The target is a DUF2218 domain-containing protein from Gammaproteobacteria.

Target sequence: MIATTTVKTATPSKYINRLCKHFAHKVTVQYDDNQGEVIFNVGKGLIAKMADGLIMTAEADTQENLATVIEIMDRHFVRVAWQEELTLSWTKPSV

Starting minibinder sequence: SLFEKEAEEFFDFMDKLSVKIENSPNFLELYEKEFYKYVKNLKYIDVFVKAFRKTMKKVEKKGPENVTYEDFDDIFVLDLVKELRKELRAQ

Computed backbone of the complex, before any changes:
Amino acid sequence: MIATTTVKTATPSKYINRLCKHFAHKVTVQYDDNQGEVIFNVGKGLIAKMADGLIMTAEADTQENLATVIEIMDRHFVRVAWQEELTLSWTKPSV
Amino acid sequence: SLFEKEAEEFFDFMDKLSVKIENSPNFLELYEKEFYKYVKNLKYIDVFVKAFRKTMKKVEKKGPENVTYEDFDDIFVLDLVKELRKELRAQ
Repeated sequence: MIATTTVKTATPSKYINRLCKHFAHKVTVQYDDNQGEVIFNVGKGLIAKMADGLIMTAEADTQENLATVIEIMDRHFVRVAWQEELTLSWTKPSV
Repeated sequence: SLFEKEAEEFFDFMDKLSVKIENSPNFLELYEKEFYKYVKNLKYIDVFVKAFRKTMKKVEKKGPENVTYEDFDDIFVLDLVKELRKELRAQ
């Protein structure tokens, strides 16, 4: 099960590095300037560069766990991108 | 800018501190001690102190014994982001 959100930004690598550095204090993280993968107990978070900014992906095996990964990614991204007044819209694939 | 640099370094400080104290039964007392020790030499100390005081008023209203580390961290991040944004607009 997945959900995605896109962020329009001129500085995608800055936010990828901030978010992954933040998570690396507590969980397993692999990242570079272009992408990051964060392993949670309940699922996985991905963040990657794209044409006009970045994309974040939440992955989990249940709807409940997916909602938890979304909440974690959303809350912590707003923190690392505090200069930008953002509201993220997460999209799930259609059934 | 120096303001943005201090803000970034403060978030790093928060992360490092959380790893050390989040499971401590007296985390509020430890956090306050380490917070004031860290910010005392910052140029933008007033921004950080204002946010922390707002958070601690909310913690006191809820009752400190009813506040988990996660509750405290959530409240403080929101108060901090609001104060940082106010200062950023004034730059």

All structures and outcomes here are computed predictions, untested by experiment.

The first step is A7→H/K16→N, in the binder's first helix. A7 rests against the target's W82, while K16 only grazes the target's H25. The pair is worth a look, because it doesn't move predicted binding. H7 still meets W82 and N16 stays marginal, which suggests some tolerance at both positions. The starting design remains the incumbent, the best design so far and the one on which the next step builds.

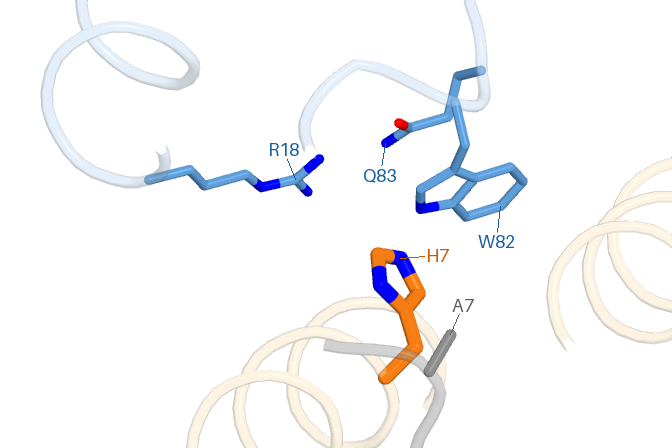
A7→H near the target's R18, W82 and Q83, with the old side chain gray, the new one orange and target residues blue. Here and below, any dashes link polar atoms that lie close in one sampled model; the discussion ignores those that don't recur across predictions.

F3→M/D12→T changes a ring that lies against the target's W82 and an acid that forms a salt bridge with the target's K21. Following these swaps, the binder is expected to bind less tightly. It has no reliable modelled position on the target. Losing either the aromatic contact or the charge pair could be responsible, and neither swap is kept.

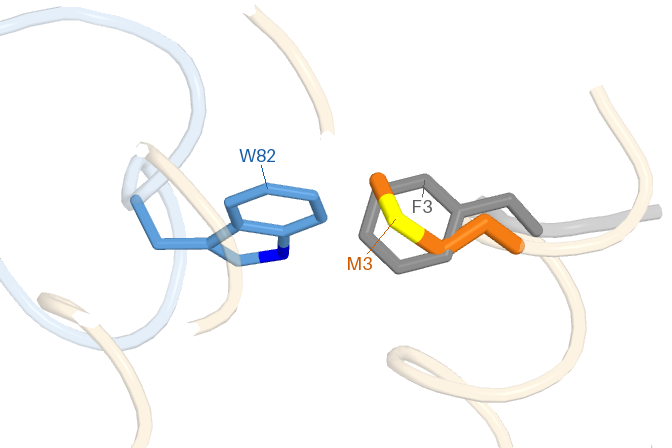
F3→M laid onto the earlier design's pose, beside the target's W82.

In E8→L/M14→W, the old glutamate pairs with the target's R18, while M14 has no lasting contact with the target. This variant is predicted to bind worse and is set aside. Its placement is uncertain, so the cause is a guess: leucine cannot balance the arginine's charge, and tryptophan may crowd the binder's own fold.

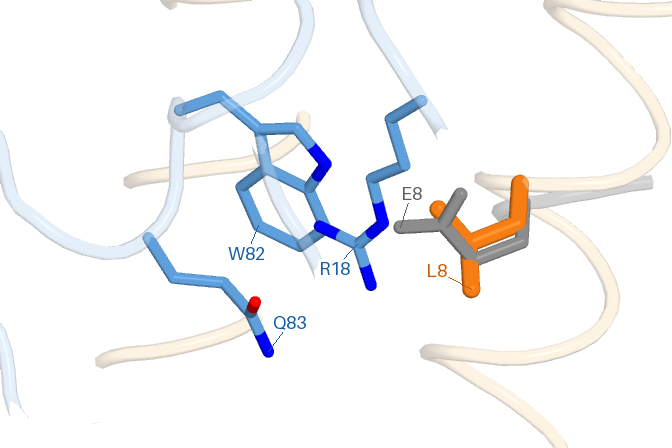
E8→L with the target's R18, W82 and Q83.

A7→S/L84→M alters residues that touch the target's W82 from the binder's first and fourth helices. The step is instructive because it leaves computed binding about where it was. Both new side chains still lie against the tryptophan, probably because each is close in size to the one it replaces. The incumbent stands.

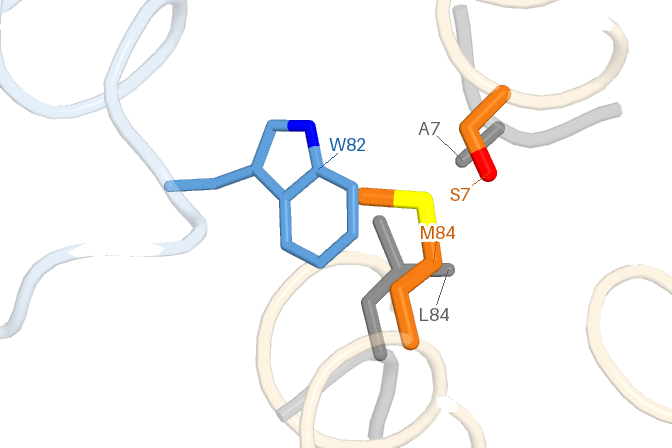
L84→M and A7→S around the target's W82.

D73→A/V77→Y falls in the fourth helix, where D73 has no regular partner on the target and V77 leans on the target's R79. With these swaps, the binder is predicted to bind more tightly, and it becomes the incumbent. Y77 lies against R79, which gains a salt bridge to the binder's D74 and loses its contacts with the binder's F11 and D15. An aromatic ring plausibly offers arginine a broader surface than valine does, though this step cannot divide the credit between the swaps.

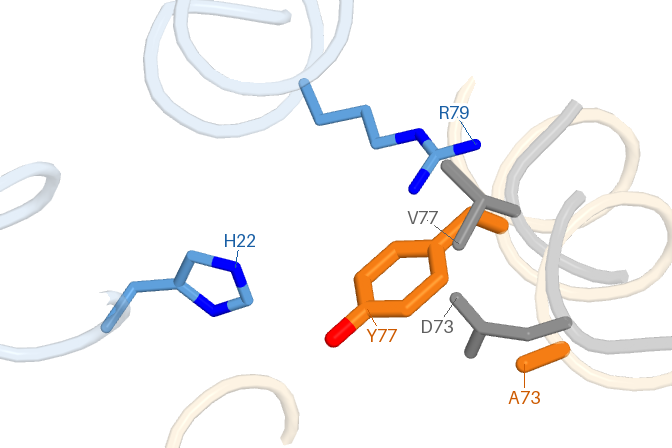
V77→Y and D73→A with the target's H22 and R79.

F11→D/D74→W replaces a ring touching the target's W82 and an acid bridging the target's R75 and R79. The variant binds worse in the prediction and is dropped. D11 now pairs with R79, and W74 rests on R75. The new contacts apparently fail to repay the loss of hydrophobic cover on W82 and of the salt bridges from position 74.

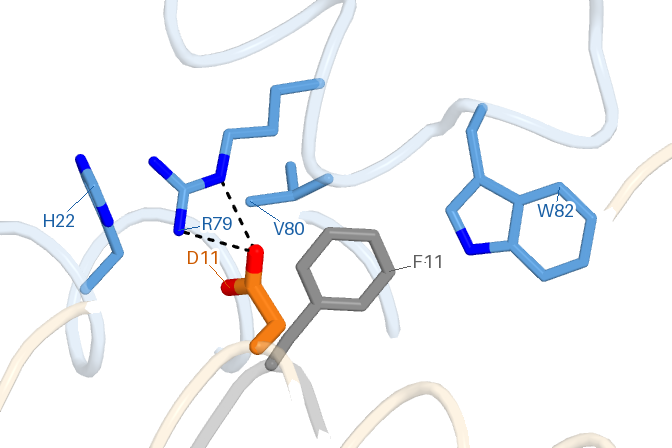
F11→D among the target's H22, R79, V80 and W82.

Next is A73→D/V81→A. A73 makes no consistent target contact, and V81 sits against the target's W82. This pair merits attention because modelled binding hardly shifts, so the incumbent is unchanged. D73 forms a salt bridge with the target's R79, but A81 only brushes W82, and the binder's R89 loses its bridge to the target's E85. Gains and losses may cancel, or each may matter little.

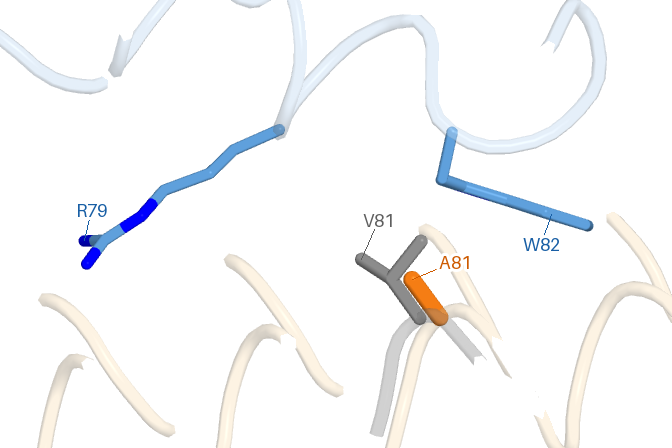
V81→A with the target's R79 and W82.

E8→D/D15→S/V49→I/L84→M spans three helices. E8 pairs with the target's R18, D15 hydrogen-bonds to the target's H22 and touches both it and H25, V49 has no steady partner, and L84 meets the target's W82. After these swaps, the binder is expected to bind more tightly, and all four are carried forward. D8 keeps the salt bridge, S15 the hydrogen bond and M84 the tryptophan contact, while I49 stays uninvolved. The binder's D12 trades its bridge with the target's K21 for simple packing and gains a hydrogen bond to H25. Shorter side chains may let the first helix settle better, but no swap can be singled out.

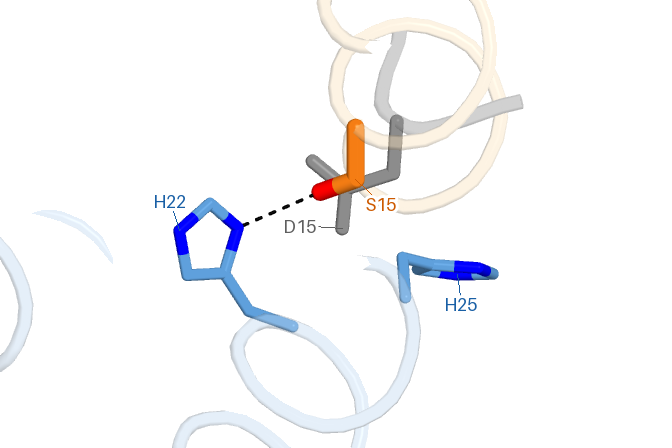
D15→S beside the target's H22 and H25.

In A7→G/F11→W/E70→R/R85→P, A7 skims the target's W82, F11 presses on it, and E70 skims the target's R75. R85 hydrogen-bonds to the target's backbone at W82 and E84 and lies along W82 and E85. This variant is predicted to bind far worse and is discarded. No dependable complex emerges. Glycine and proline both tend to destabilize helices, and proline cannot supply the arginine's hydrogen bonds, so there are several plausible causes.

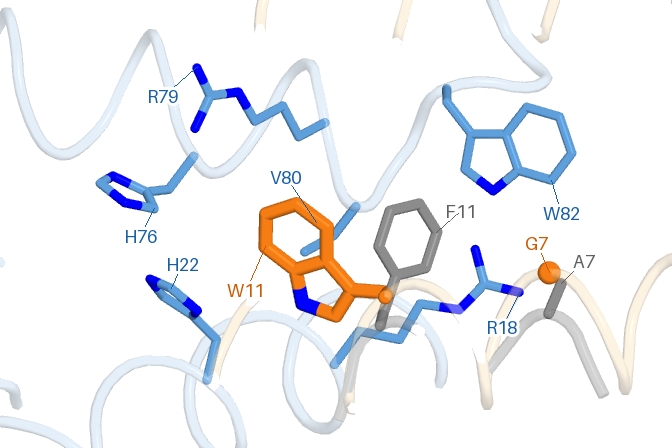
F11→W and A7→G with target residues including H22, R79, V80 and W82.

S15→H changes only the serine that hydrogen-bonds to the target's H22 and touches its H25. The swap is worth a look, because it sharply impairs predicted binding. H15 contacts both histidines but lacks the hydrogen bond, and the binder's E4 loses its links to the target's K14 and Q83. The larger ring probably nudges the first helix out of place. Serine stays.

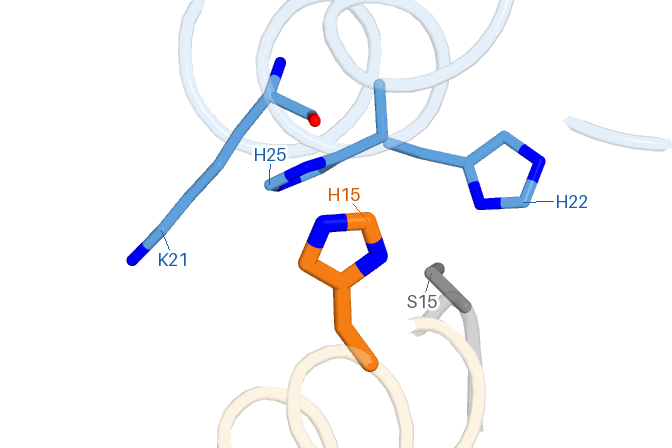
S15→H with the target's K21, H22 and H25.

D12→G/E70→R replaces two acids: D12 touches the target's K21 and hydrogen-bonds to its H25, while E70 just reaches the target's R75. Following this step, the binder is expected to bind much less tightly, so both acids stay. The variant cannot be placed with confidence. Glycine gives up side-chain contacts and may loosen the helix, and arginine may be repelled by this positively charged surface.

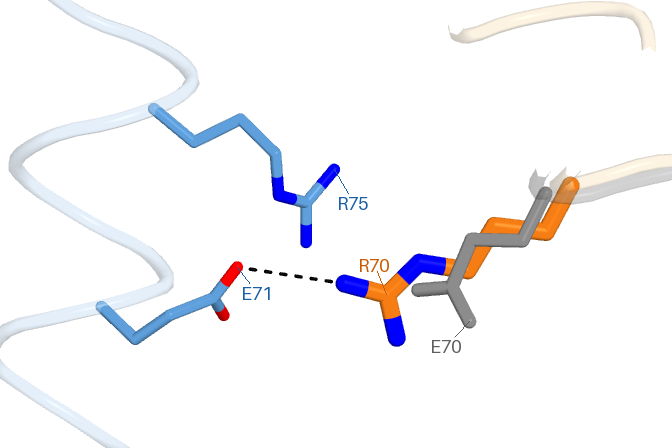
E70→R near the target's E71 and R75.

F11→Y/E70→D/Y77→A/L88→F comes next. On the target, F11 touches W82, E70 grazes R75, Y77 covers R79, and L88 meets W82 and Q83. The variant is computed to bind far worse and is not kept. Y11 leaves W82 for the target's H22, R79 and V80 and hydrogen-bonds to its H76. A77 and F88 keep their predecessors' partners, while D70 has none. Less aromatic surface against W82 or R79 may be the cost, and new contacts evidently need not mean a better design.

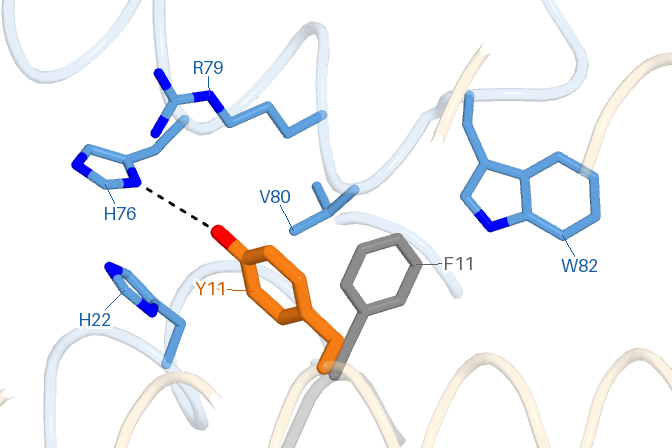
F11→Y among the target's H22, H76, R79, V80 and W82.

F11→M/M84→Y changes two neighbors of the target's W82. The step is informative because it greatly weakens modelled binding, and the incumbent holds. Both new residues still reach W82, and M11 also touches the target's R18. However, the binder's R85 loses its packing on W82 and its hydrogen bonds to the target's backbone. Reshaping the pocket around the tryptophan may displace the loop that carries it.

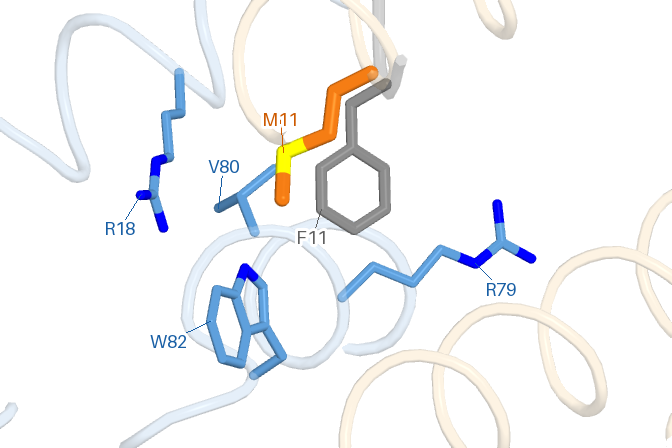
F11→M with the target's R18, R79, V80 and W82.

In M84→R/L88→F, both old residues lie against the target's W82, and L88 also meets its Q83. With these swaps, the binder is predicted to bind far less tightly, and neither is retained. No trustworthy arrangement is found. A charge in the hydrophobic pocket is a likely liability, though the bulkier F88 may contribute.

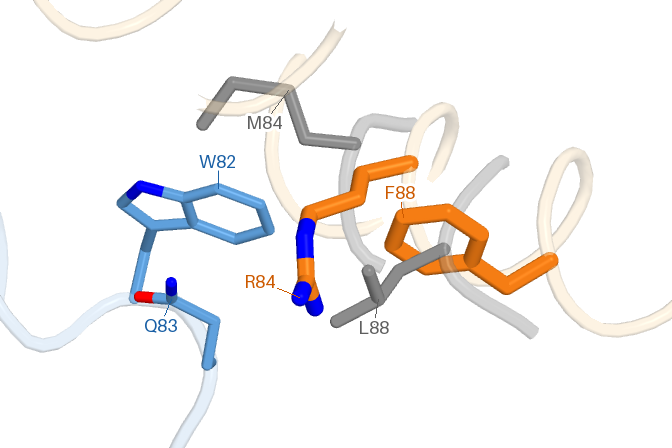
M84→R and L88→F laid onto the earlier design's pose, by the target's W82 and Q83.

Y31→F/R53→E lies in the binder's second and third helices, where neither residue has a sustained contact with the target. This variant is predicted to bind better and becomes the incumbent. The new residues also stay off the interface, so contacts don't explain the gain. One possibility is that a more negative binder suits the basic site, and another is that the fold is steadier.

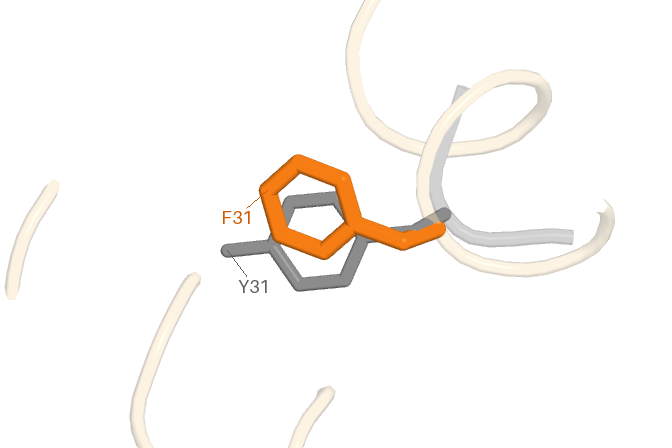
Y31→F, with no target residue near enough to draw.

D74→W/M84→W replaces the acid paired with the target's R79 and the methionine beside the target's W82. The pair deserves a look, because it severely impairs predicted binding, leaving the incumbent in place. The binder's position becomes uncertain. Tryptophan cannot form the salt bridge at 74 and may be too large at 84. Both variants carrying W74 fare worse, although each includes another swap.

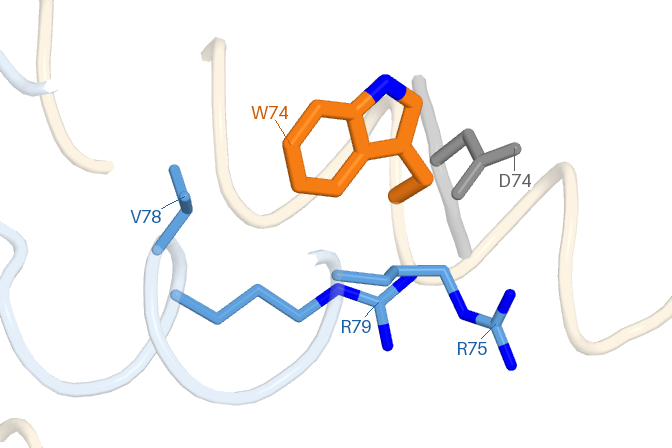
D74→W laid onto the earlier design's pose, with the target's R75, V78 and R79.

V81→A, now on its own, trims a valine touching the target's W82. Following this swap, the binder is expected to bind more tightly, and it becomes the incumbent. A81 stays against W82, and the binder's E70 gains a salt bridge to the target's R79. The binder's R85 picks up the target's Q83 while losing its hydrogen bond to the E84 backbone. A smaller side chain may let the tryptophan seat more comfortably. Earlier, paired with A73→D and before M84 and other changes arrived, the same swap brought no net gain, so its value seems to depend on context.

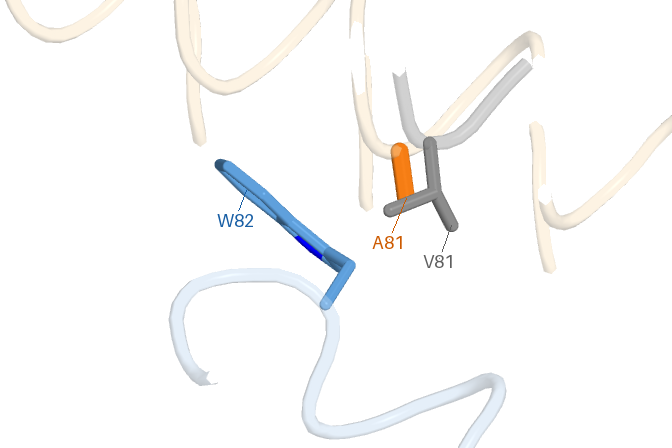
V81→A beside the target's W82.

In F11→P/E70→L, the old phenylalanine nestles against the target's R79, V80 and W82, and the glutamate pairs with R79. The variant binds far worse in the prediction and is dropped. It has no well-defined place on the target. Proline probably distorts the first helix as well as removing the ring, and leucine cannot pair with arginine's charge.

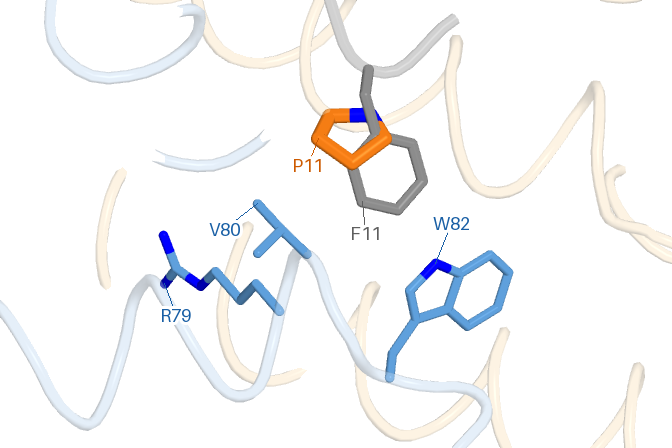
F11→P with the target's R79, V80 and W82.

Y77→V restores the starting residue where tyrosine lies against the target's R79. The swap is worth examining, because it greatly reduces predicted binding, and tyrosine stays. V77 still touches R79, but the binder's F11 loses the target's R79 and V80, and the binder's R85 no longer lies against the target's W82. This single swap shows that the prediction depends on Y77, perhaps because its ring positions R79 and thereby supports neighboring contacts.

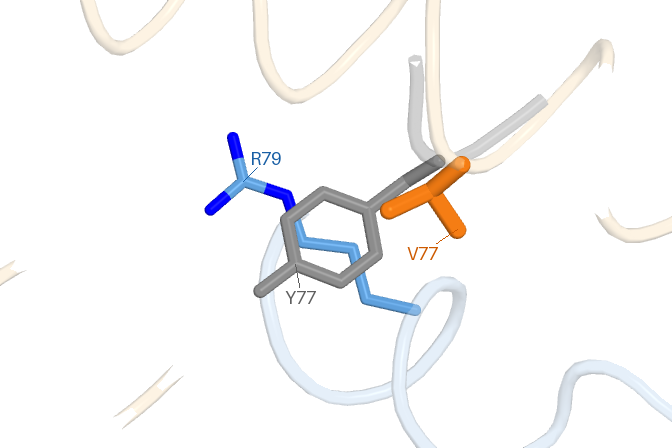
Y77→V beside the target's R79.

The best design overall is the incumbent produced by the lone V81→A swap. It carries E8→D/D15→S/Y31→F/V49→I/R53→E/D73→A/V77→Y/V81→A/L84→M and is predicted to bind far better than the start, with a confidently modelled interface.

Final sequence: SLFEKEADEFFDFMSKLSVKIENSPNFLELFEKEFYKYVKNLKYIDVFIKAFEKTMKKVEKKGPENVTYEDFADIFYLDLAKEMRKELRAQ

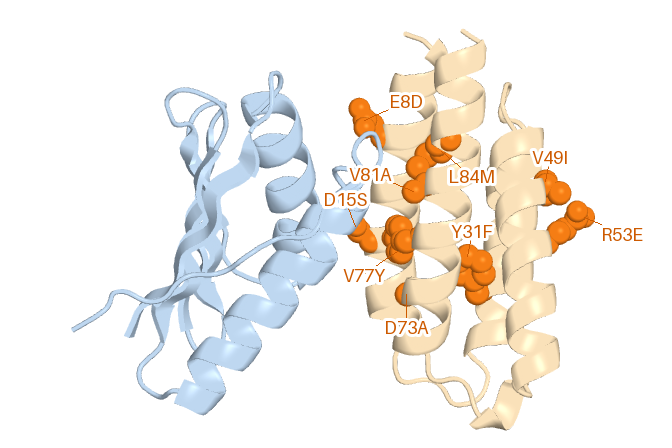
The whole final complex, with the target pale blue, the binder pale orange and side chains that differ from the start as orange spheres.

The predictions favor a binder that encloses the target's W82 in a fitted hydrophobic pocket, built from the binder's F3, F11, A81, M84 and L88, with R85 hydrogen-bonding to the target loop's backbone. Phenylalanine is preferred at 11, a small residue at 81, and methionine or leucine at 84. Beside the pocket, the target's R79 is best served by tyrosine at binder position 77.

Around this core, the predictions favor acids facing the target's basic residues: the binder's D8 at R18, D12 at K21 and H25, E22 at K26, E70 at R79, and D74 at R75 and R79. Binder position 15 suits a small side chain that can hydrogen-bond to the target's H22.

The clearest things to avoid are histidine at 15 and valine in place of Y77, since each is tested alone. On the weaker evidence of combined swaps, the predictions also disfavor replacing F11, putting an aromatic or arginine at 84, removing the acids at 8, 12 or 74, and introducing glycine or proline into the helices that face the target.